User: The target is the S4 RNA-binding domain of tyrosine--tRNA ligase from Lachnoclostridium phytofermentans.

Target sequence: IDLITMMIDAKLATSRSDARRNIEQGGVSVNDVKVTDFARKFKSNDFNDDGALLVKKGKKAYHLFRA

Starting nanobody, numbered sequentially along the chain: QVQLVESGGGLVQAGGSLRLSCAVSGRTSSIRQLGWFRQAPGKEREFVATIFYHSDITLYADSVKGRFTISRDTAKNMVFLQMNSLKIEDTALYYCAVSLTDTFNLDYVLRLFDYWGQGTQVTVSS

A model of the two together, with the target as the first chain:
């Protein structure tokens, strides 16, 4: 699943363009690692030890994706 | 369908510590987050800390980071708030709360929590 789709599903972005802009500007992290590649996709082995991907946008917004 | 009962509040001198407990019962299978909030007289209820259920992931308000620790005991359906280095401005009614969503956004966090306890008072004196 790609990061843009994840952000839209989590309501961290209002559109694909909004998501791409936030990613490219360095405002998005996944499991505490900044991601600037808007085409980045996540697979089962990317989930942490608790089976989760924590997506952070800015300083105030988070969503936890579970396996 | 979730019931929350807070305990452990009291009077403590500045620089002291307290541990708050929250007993959680009812339909616990839908819980996604367990959190602590507080409300001082004349102020709006504010976020303190949350823990995502079945994980080690925690988030804290900037004003308490490094001083407060949220934790849970899965076997007993309890959540805790360890409060160290207490300050007079920590005086408030502390609420335990449950969210049914894996979403967190500080700008509307109060809308993300569906079930609330009655609160336990923490009073920090000089």
């Amino acid at each position: 699943i790609d990061l843009i789709t994840m952000m839209i599903d989590a309501k961290l972005a209002t559109s694909r363009s909004d998501a791409r802009r936030n990613i490219e500007q360095g405002g998005v992290s996944v499991n505490d690692v900044k991601v600037t590649d808007f085409a980045r996709k996540f697979k089962s082995n990317d989930f942490n030890d608790d089976g989760a991907l924590l997506v952070k946008k800015g300083k105030k917004a988070y969503h936890l994706f579970r396996a | 369908q979730v019931q929350l009962v807070e305990s452990g509040g009291g009077l403590v001198q500045a620089g002291g510590s307290l541990r708050l407990s929250c007993a959680v019962s009812g339909r616990t299978s839908s819980i996604r987050q367990l959190g602590w909030f507080r409300q001082a007289p004349g102020k709006e209820r504010e976020f303190v800390a949350t823990i995502f259920y079945h994980s080690d992931i925690t988030l804290y308000a900037d004003s308490v980071k490094g001083r407060f620790t949220i934790s849970r005991d899965t076997a007993k359906n309890m959540v805790f708030l360890q409060m160290n280095s207490l300050k007079i401005e920590d005086t408030a009614l502390y609420y335990c709360a449950v969210s049914l969503t894996d979403t967190f956004n500080l700008d509307y966090v109060l809308r993300l929590f569906d079930y609330w306890g009655q609160g336990t008072q923490v009073t920090v004196s000089s």

Model: Every structure and every effect on binding discussed here is a computed prediction, not a measurement.

User: The first round swaps T103L in the binder's CDR3. What happens?

Model: T103L is expected to hurt. The threonine hydrogen-bonds to target H63, whereas leucine only grazes target A10, L12, Y62 and H63. The swap seems to give up a polar contact without burying enough hydrophobic surface to compensate. The starting design remains the current lead.

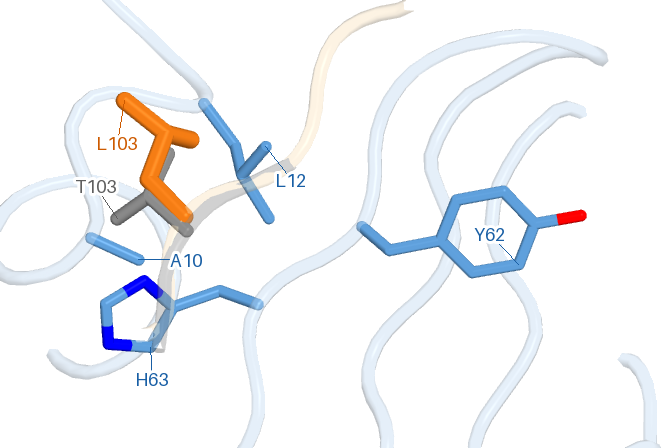
T103L beside target A10, L12, Y62 and H63, with the old side chain gray, the new one orange and target residues blue. Dashes in these pictures mark polar contacts in a single prediction; the description keeps to bonds found in a majority of the models.

User: What about S55D, in CDR2?

Model: Predicted affinity decreases. Binder S55 rests against target D50, and with aspartate there the model cannot place the nanobody reliably. Repulsion between neighboring carboxylates is a plausible cause. The serine stays.

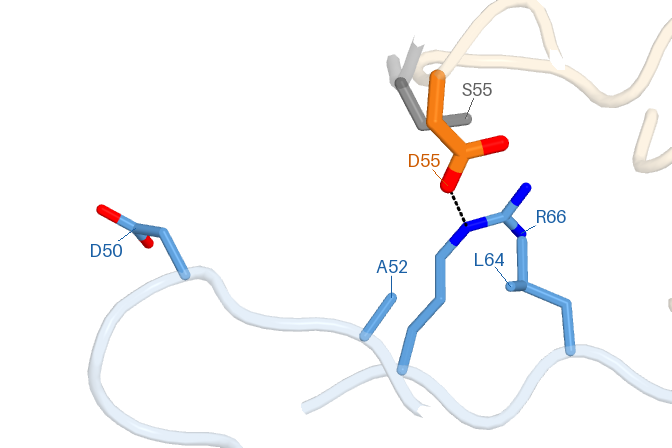
S55D with target D50, A52, L64 and R66.

User: And F104Q, in CDR3?

Model: This swap is expected to hurt. Binder F104 pairs its backbone with that of target Y62 and also lies against that tyrosine. The glutamine variant has no dependable pose. Glutamine could offer the same backbone groups, so the loss probably comes from exchanging a broad, nonpolar ring for a flexible, polar side chain.

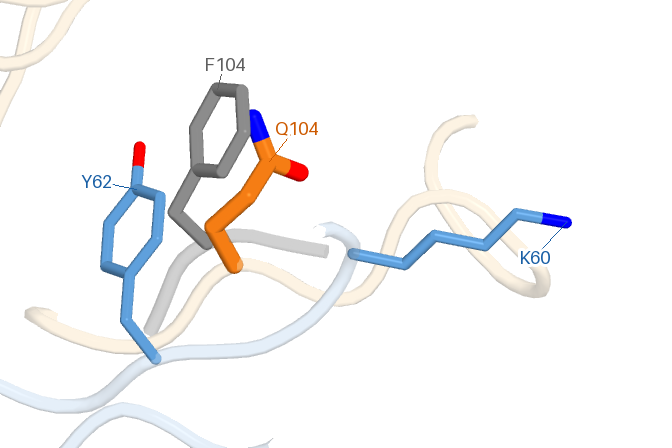
F104Q near target K60 and Y62.

User: How does D102G+D107E fare?

Model: Predicted affinity decreases sharply. In the current lead's CDR3, D102 pairs backbones with target L64, sits against it and forms a salt bridge with target R66, while D107 forms one with target K60. The variant's placement is uncertain. Glycine removes a charge and loosens the backbone, whereas glutamate keeps its charge, so D102G is the likelier cause, but this round cannot separate them.

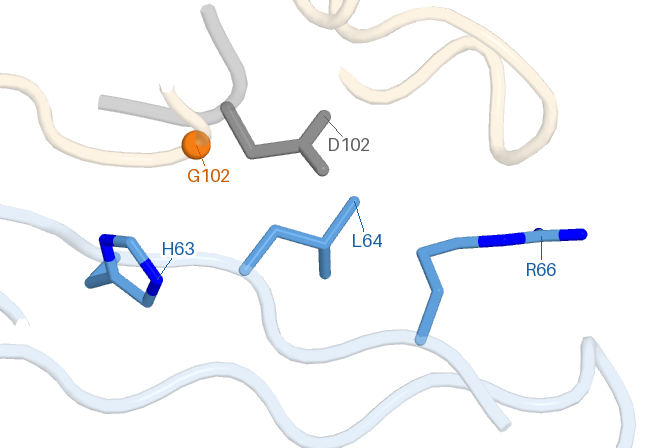
D102G with target H63, L64 and R66.

User: What does F104M do?

Model: It lowers predicted affinity. Methionine keeps both the backbone pairing and the packing with target Y62, though over in CDR2 the backbone of binder D56 loses its hydrogen bond to target D50. Taken with the glutamine result, this suggests that a flat, rigid ring suits position 104 better than a flexible chain, even a hydrophobic one.

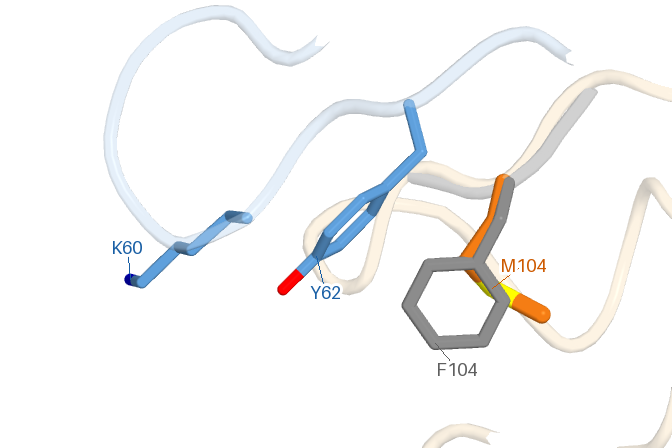
F104M beside target K60 and Y62.

User: Next is H54D+L106I, in CDR2 and CDR3 respectively.

Model: Predicted affinity is essentially unchanged. Binder position 54 only skims target D50 and R66, as either histidine or aspartate. At 106, isoleucine reproduces leucine's backbone pairing and packing with target K60. A peripheral swap and a conservative one apparently leave the interface much as it is, and neither is carried forward.

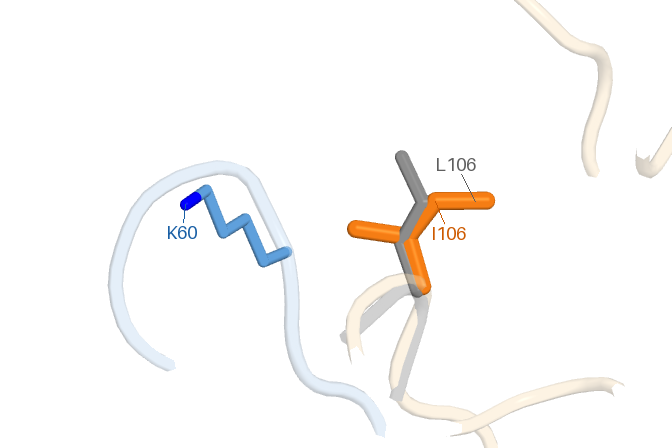
L106I next to target K60.

User: What is the outcome for D102P?

Model: D102P is expected to hurt badly. No trustworthy pose emerges, so the explanation rests on chemistry. Proline has no charge to offer target R66. It also lacks a backbone amide hydrogen and restricts the chain's shape, either of which could spoil the pairing that D102 makes with target L64.

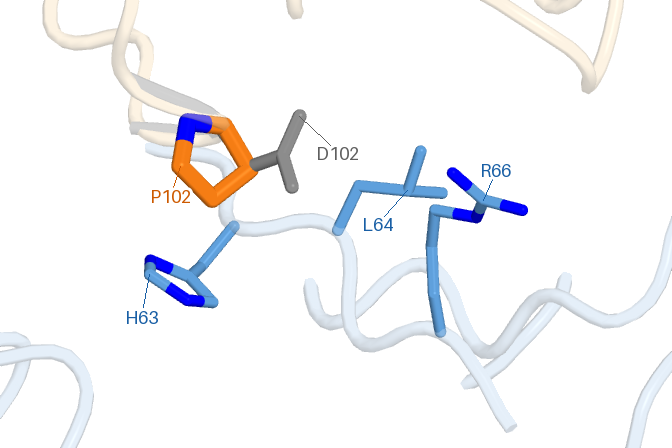
D102P among target H63, L64 and R66.

User: And D102N+N105S, both in CDR3?

Model: Predicted affinity decreases, and the binding mode becomes uncertain. Asparagine is shaped like aspartate but is neutral, so it cannot keep the salt bridge to target R66. Serine shortens the side chain with which binder N105 meets target A61. Either swap could be responsible.

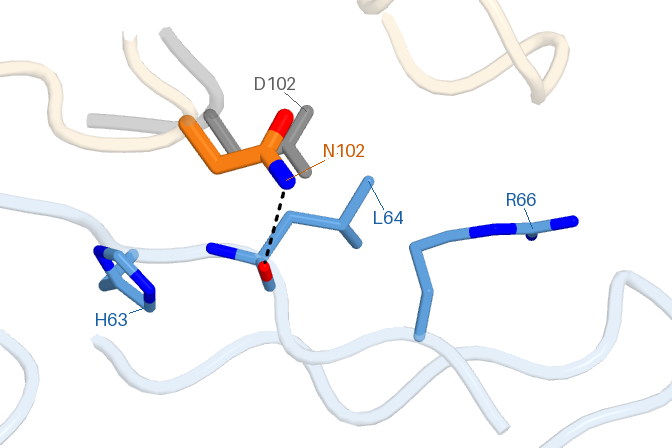
D102N with target H63, L64 and R66.

User: How about D102Y?

Model: A large decrease in affinity is predicted. The model settles on no reliable arrangement for this variant. Tyrosine gives up the charge that complements target R66, and its ring may be too bulky for the spot aspartate occupies beside target L64.

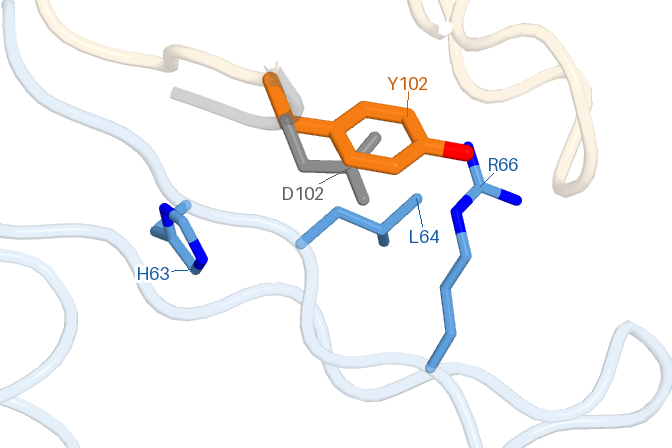
D102Y laid onto the earlier design's pose, with target H63, L64 and R66.

User: Back in CDR2, what does S55R give?

Model: It is expected to hurt. Arginine stays against target D50 and hydrogen-bonds to its backbone. Binder H54 also gains hydrogen bonds to the backbones of target D50 and G51, plus contact with target L64. However, the backbones of binder Y53 and D56 lose their hydrogen bonds to target R66 and D50, respectively. The loop seems to shift at a net cost, even though D56 no longer sits near the like charge of D50. The contacts alone do not show why the losses prevail.

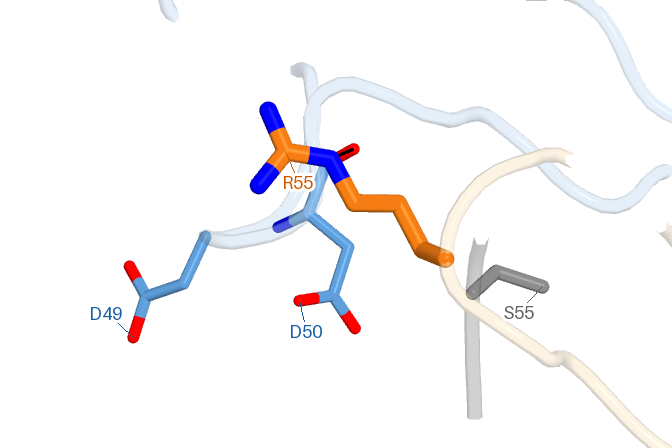
S55R beside target D49 and D50.

User: What happens with D102T?

Model: Predicted affinity decreases. The variant cannot be positioned with confidence, so its contacts are unknown. Threonine is small and polar but uncharged, which again points to the missing salt bridge with target R66. The current lead is still the starting design.

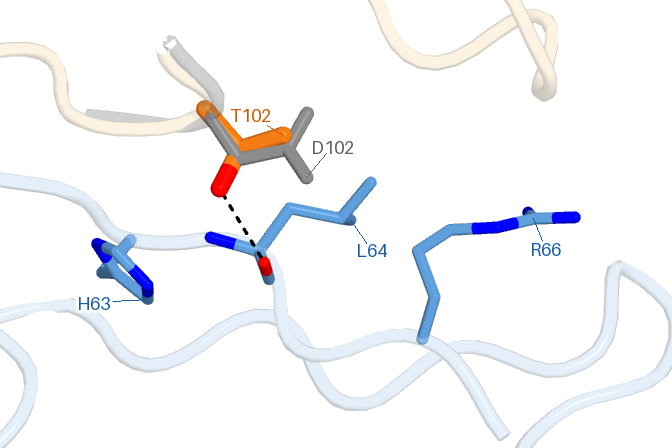
D102T near target H63, L64 and R66.

User: And L106F, in CDR3?

Model: L106F is expected to help. Phenylalanine preserves the backbone pairing and packing with target K60 and also reaches target Y62, while binder D107 now nestles against K60 as well. The ring appears to span the lysine's hydrocarbon stem and the nearby tyrosine, which neither leucine nor isoleucine does. This variant becomes the current lead.

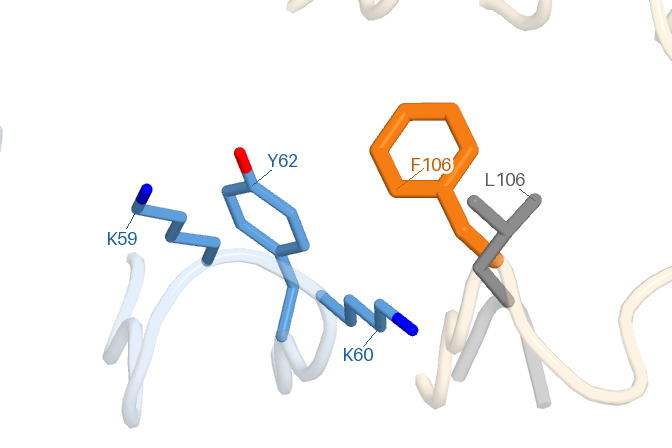
L106F with target K59, K60 and Y62.

User: On that background, how does H54L+L59F in CDR2 do?

Model: Predicted affinity increases. Binder L54, like the histidine it replaces, only brushes target D50 and R66, and binder F59 lies against target Y62 as the leucine does. The partners are unchanged, so they do not explain the gain. An aromatic ring may fit the tyrosine better, but neither swap is tested alone. Both join L106F in the current lead.

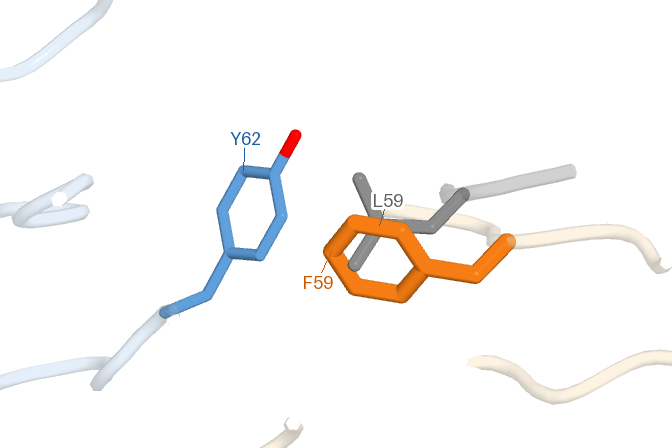
L59F beside target Y62.

User: What does D102S do to this design?

Model: It is expected to hurt. Serine keeps the backbone pairing and packing with target L64, but loses the salt bridge and packing that D102 has with target R66 in the current lead. The backbones of binder R32, in CDR1, and Y53 also lose their hydrogen bonds to R66. Aspartate may therefore hold that arginine where the other loops can reach it, while offsetting the nearby positive charge of R32.

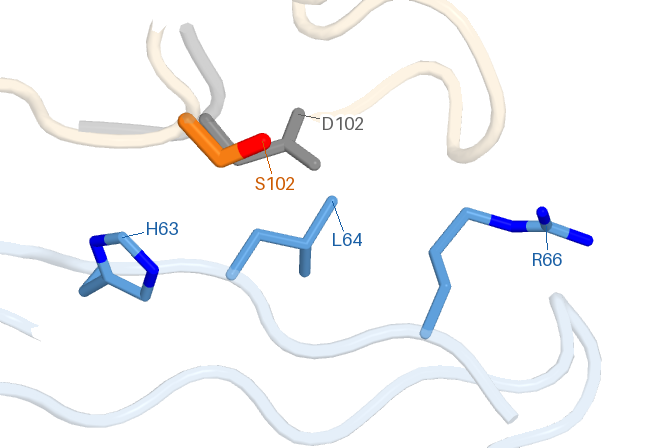
D102S among target H63, L64 and R66.

User: What about D102E+D107V?

Model: Predicted affinity falls steeply, and no pose is credible enough to interpret. Glutamate keeps the charge at 102, but its extra length may misalign it with target R66. Valine at 107 cannot form the salt bridge to target K60. How the damage divides between the swaps is unknown.

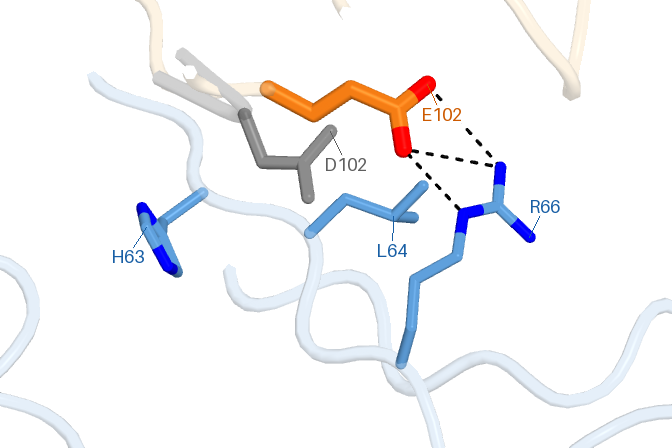
D102E with target H63, L64 and R66.

User: And F59L+D102G?

Model: Together they are expected to hurt greatly. Binder L59 still contacts target Y62. Glycine keeps the backbone pairing with target L64 but loses the packing there and all contact with target R66, and the backbone hydrogen bonds from binder R32 and Y53 to R66 disappear. The resemblance to D102S implicates glycine, although removing the ring at 59 may contribute.

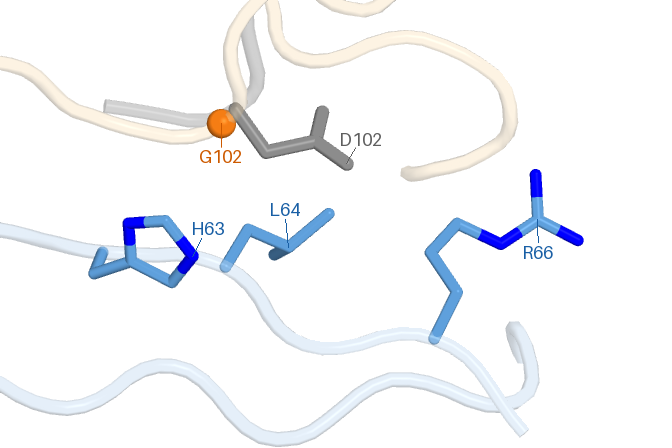
D102G beside target H63, L64 and R66.

User: How does F59E fare?

Model: Predicted affinity decreases markedly. Glutamate remains against target Y62 and adds a hydrogen bond to it, but binder F106 loses its packing with Y62, and binder D107 its packing with target K60. A charged group is costly to strip of water, and the new bond probably cannot repay that cost among these aromatic rings.

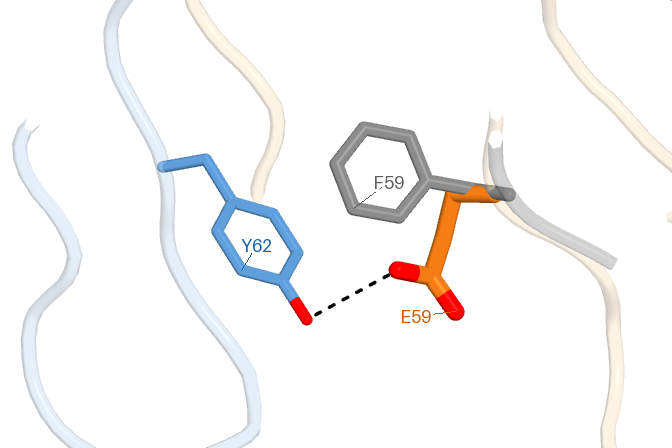
F59E next to target Y62.

User: What about F59N?

Model: This too is expected to hurt badly. Asparagine touches and hydrogen-bonds to target Y62, and binder F52 and I57 also come into contact with that tyrosine. Meanwhile, binder R32 and Y53 lose their backbone hydrogen bonds to target R66, and binder S55 comes away from target D50. Since a neutral polar residue also does poorly, position 59 seems to need hydrophobic surface. F59 stays.

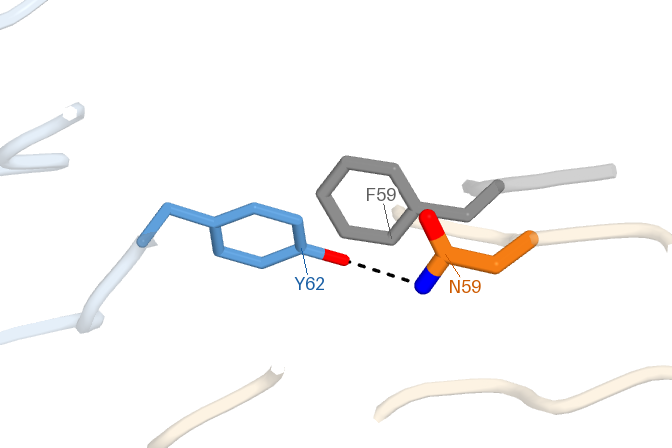
F59N with target Y62.

User: What does Y53S, in CDR2, do?

Model: Predicted affinity increases. The tyrosine hydrogen-bonds to target R66 through its backbone, whereas serine does so through its side chain. Neighboring binder L54, until now at the fringe, settles against target A52, L64 and R66. Removing the bulky ring plausibly lets the loop sit closer and puts that leucine to use. The swap enters the current lead.

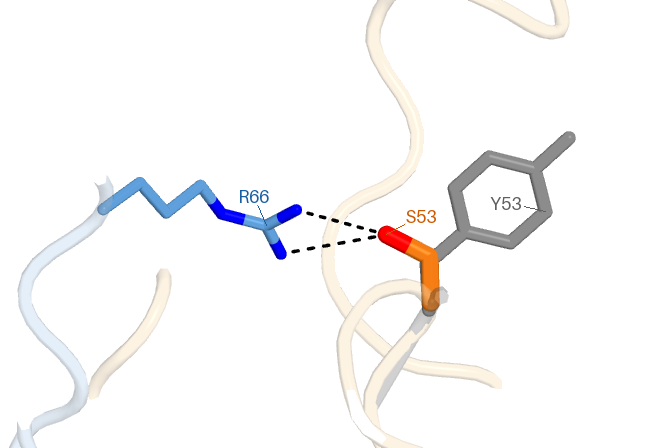
Y53S beside target R66.

User: Which design comes out best overall?

Model: The best carries Y53S+H54L+L59F+L106F. Its predicted affinity is far higher than the starting design's, and its interface is modelled with confidence.

Final sequence: QVQLVESGGGLVQAGGSLRLSCAVSGRTSSIRQLGWFRQAPGKEREFVATIFSLSDITFYADSVKGRFTISRDTAKNMVFLQMNSLKIEDTALYYCAVSLTDTFNFDYVLRLFDYWGQGTQVTVSS

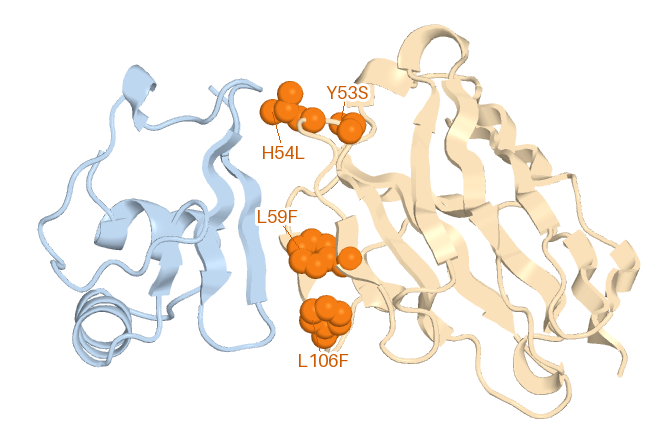
The whole final complex, with the target pale blue, the binder pale orange and the side chains changed by Y53S+H54L+L59F+L106F as orange spheres.

User: So what does this target want from a binder?

Model: The predictions favor a CDR3 that runs alongside the target's strand, with binder positions 102, 104 and 106 pairing backbones with target L64, Y62 and K60. Along that stretch, they favor aspartate at 102 to meet target R66, and threonine over leucine at 103 to hydrogen-bond with target H63. Binder N105 contacts target A61 and D107 forms a salt bridge with target K60, though neither position is changed in isolation.

Around target Y62, the predictions favor phenylalanine at binder 104 and 106, and probably at 59, where the gain comes from a paired swap. Elsewhere in CDR2, they favor small serines at 53 and 55, which in the final model hydrogen-bond to target R66 and to target N48 and D50, respectively. Between them, the binder's leucine at 54 covers target A52, L64 and R66 once serine is beside it.

The predictions argue against replacing binder D102, putting polar residues at 59 or flexible chains at 104, and placing either charge at 55. A new hydrogen bond is not sufficient reason to keep a swap, since S55R, F59E and F59N all gain hydrogen bonding, disturb contacts elsewhere and lower predicted affinity.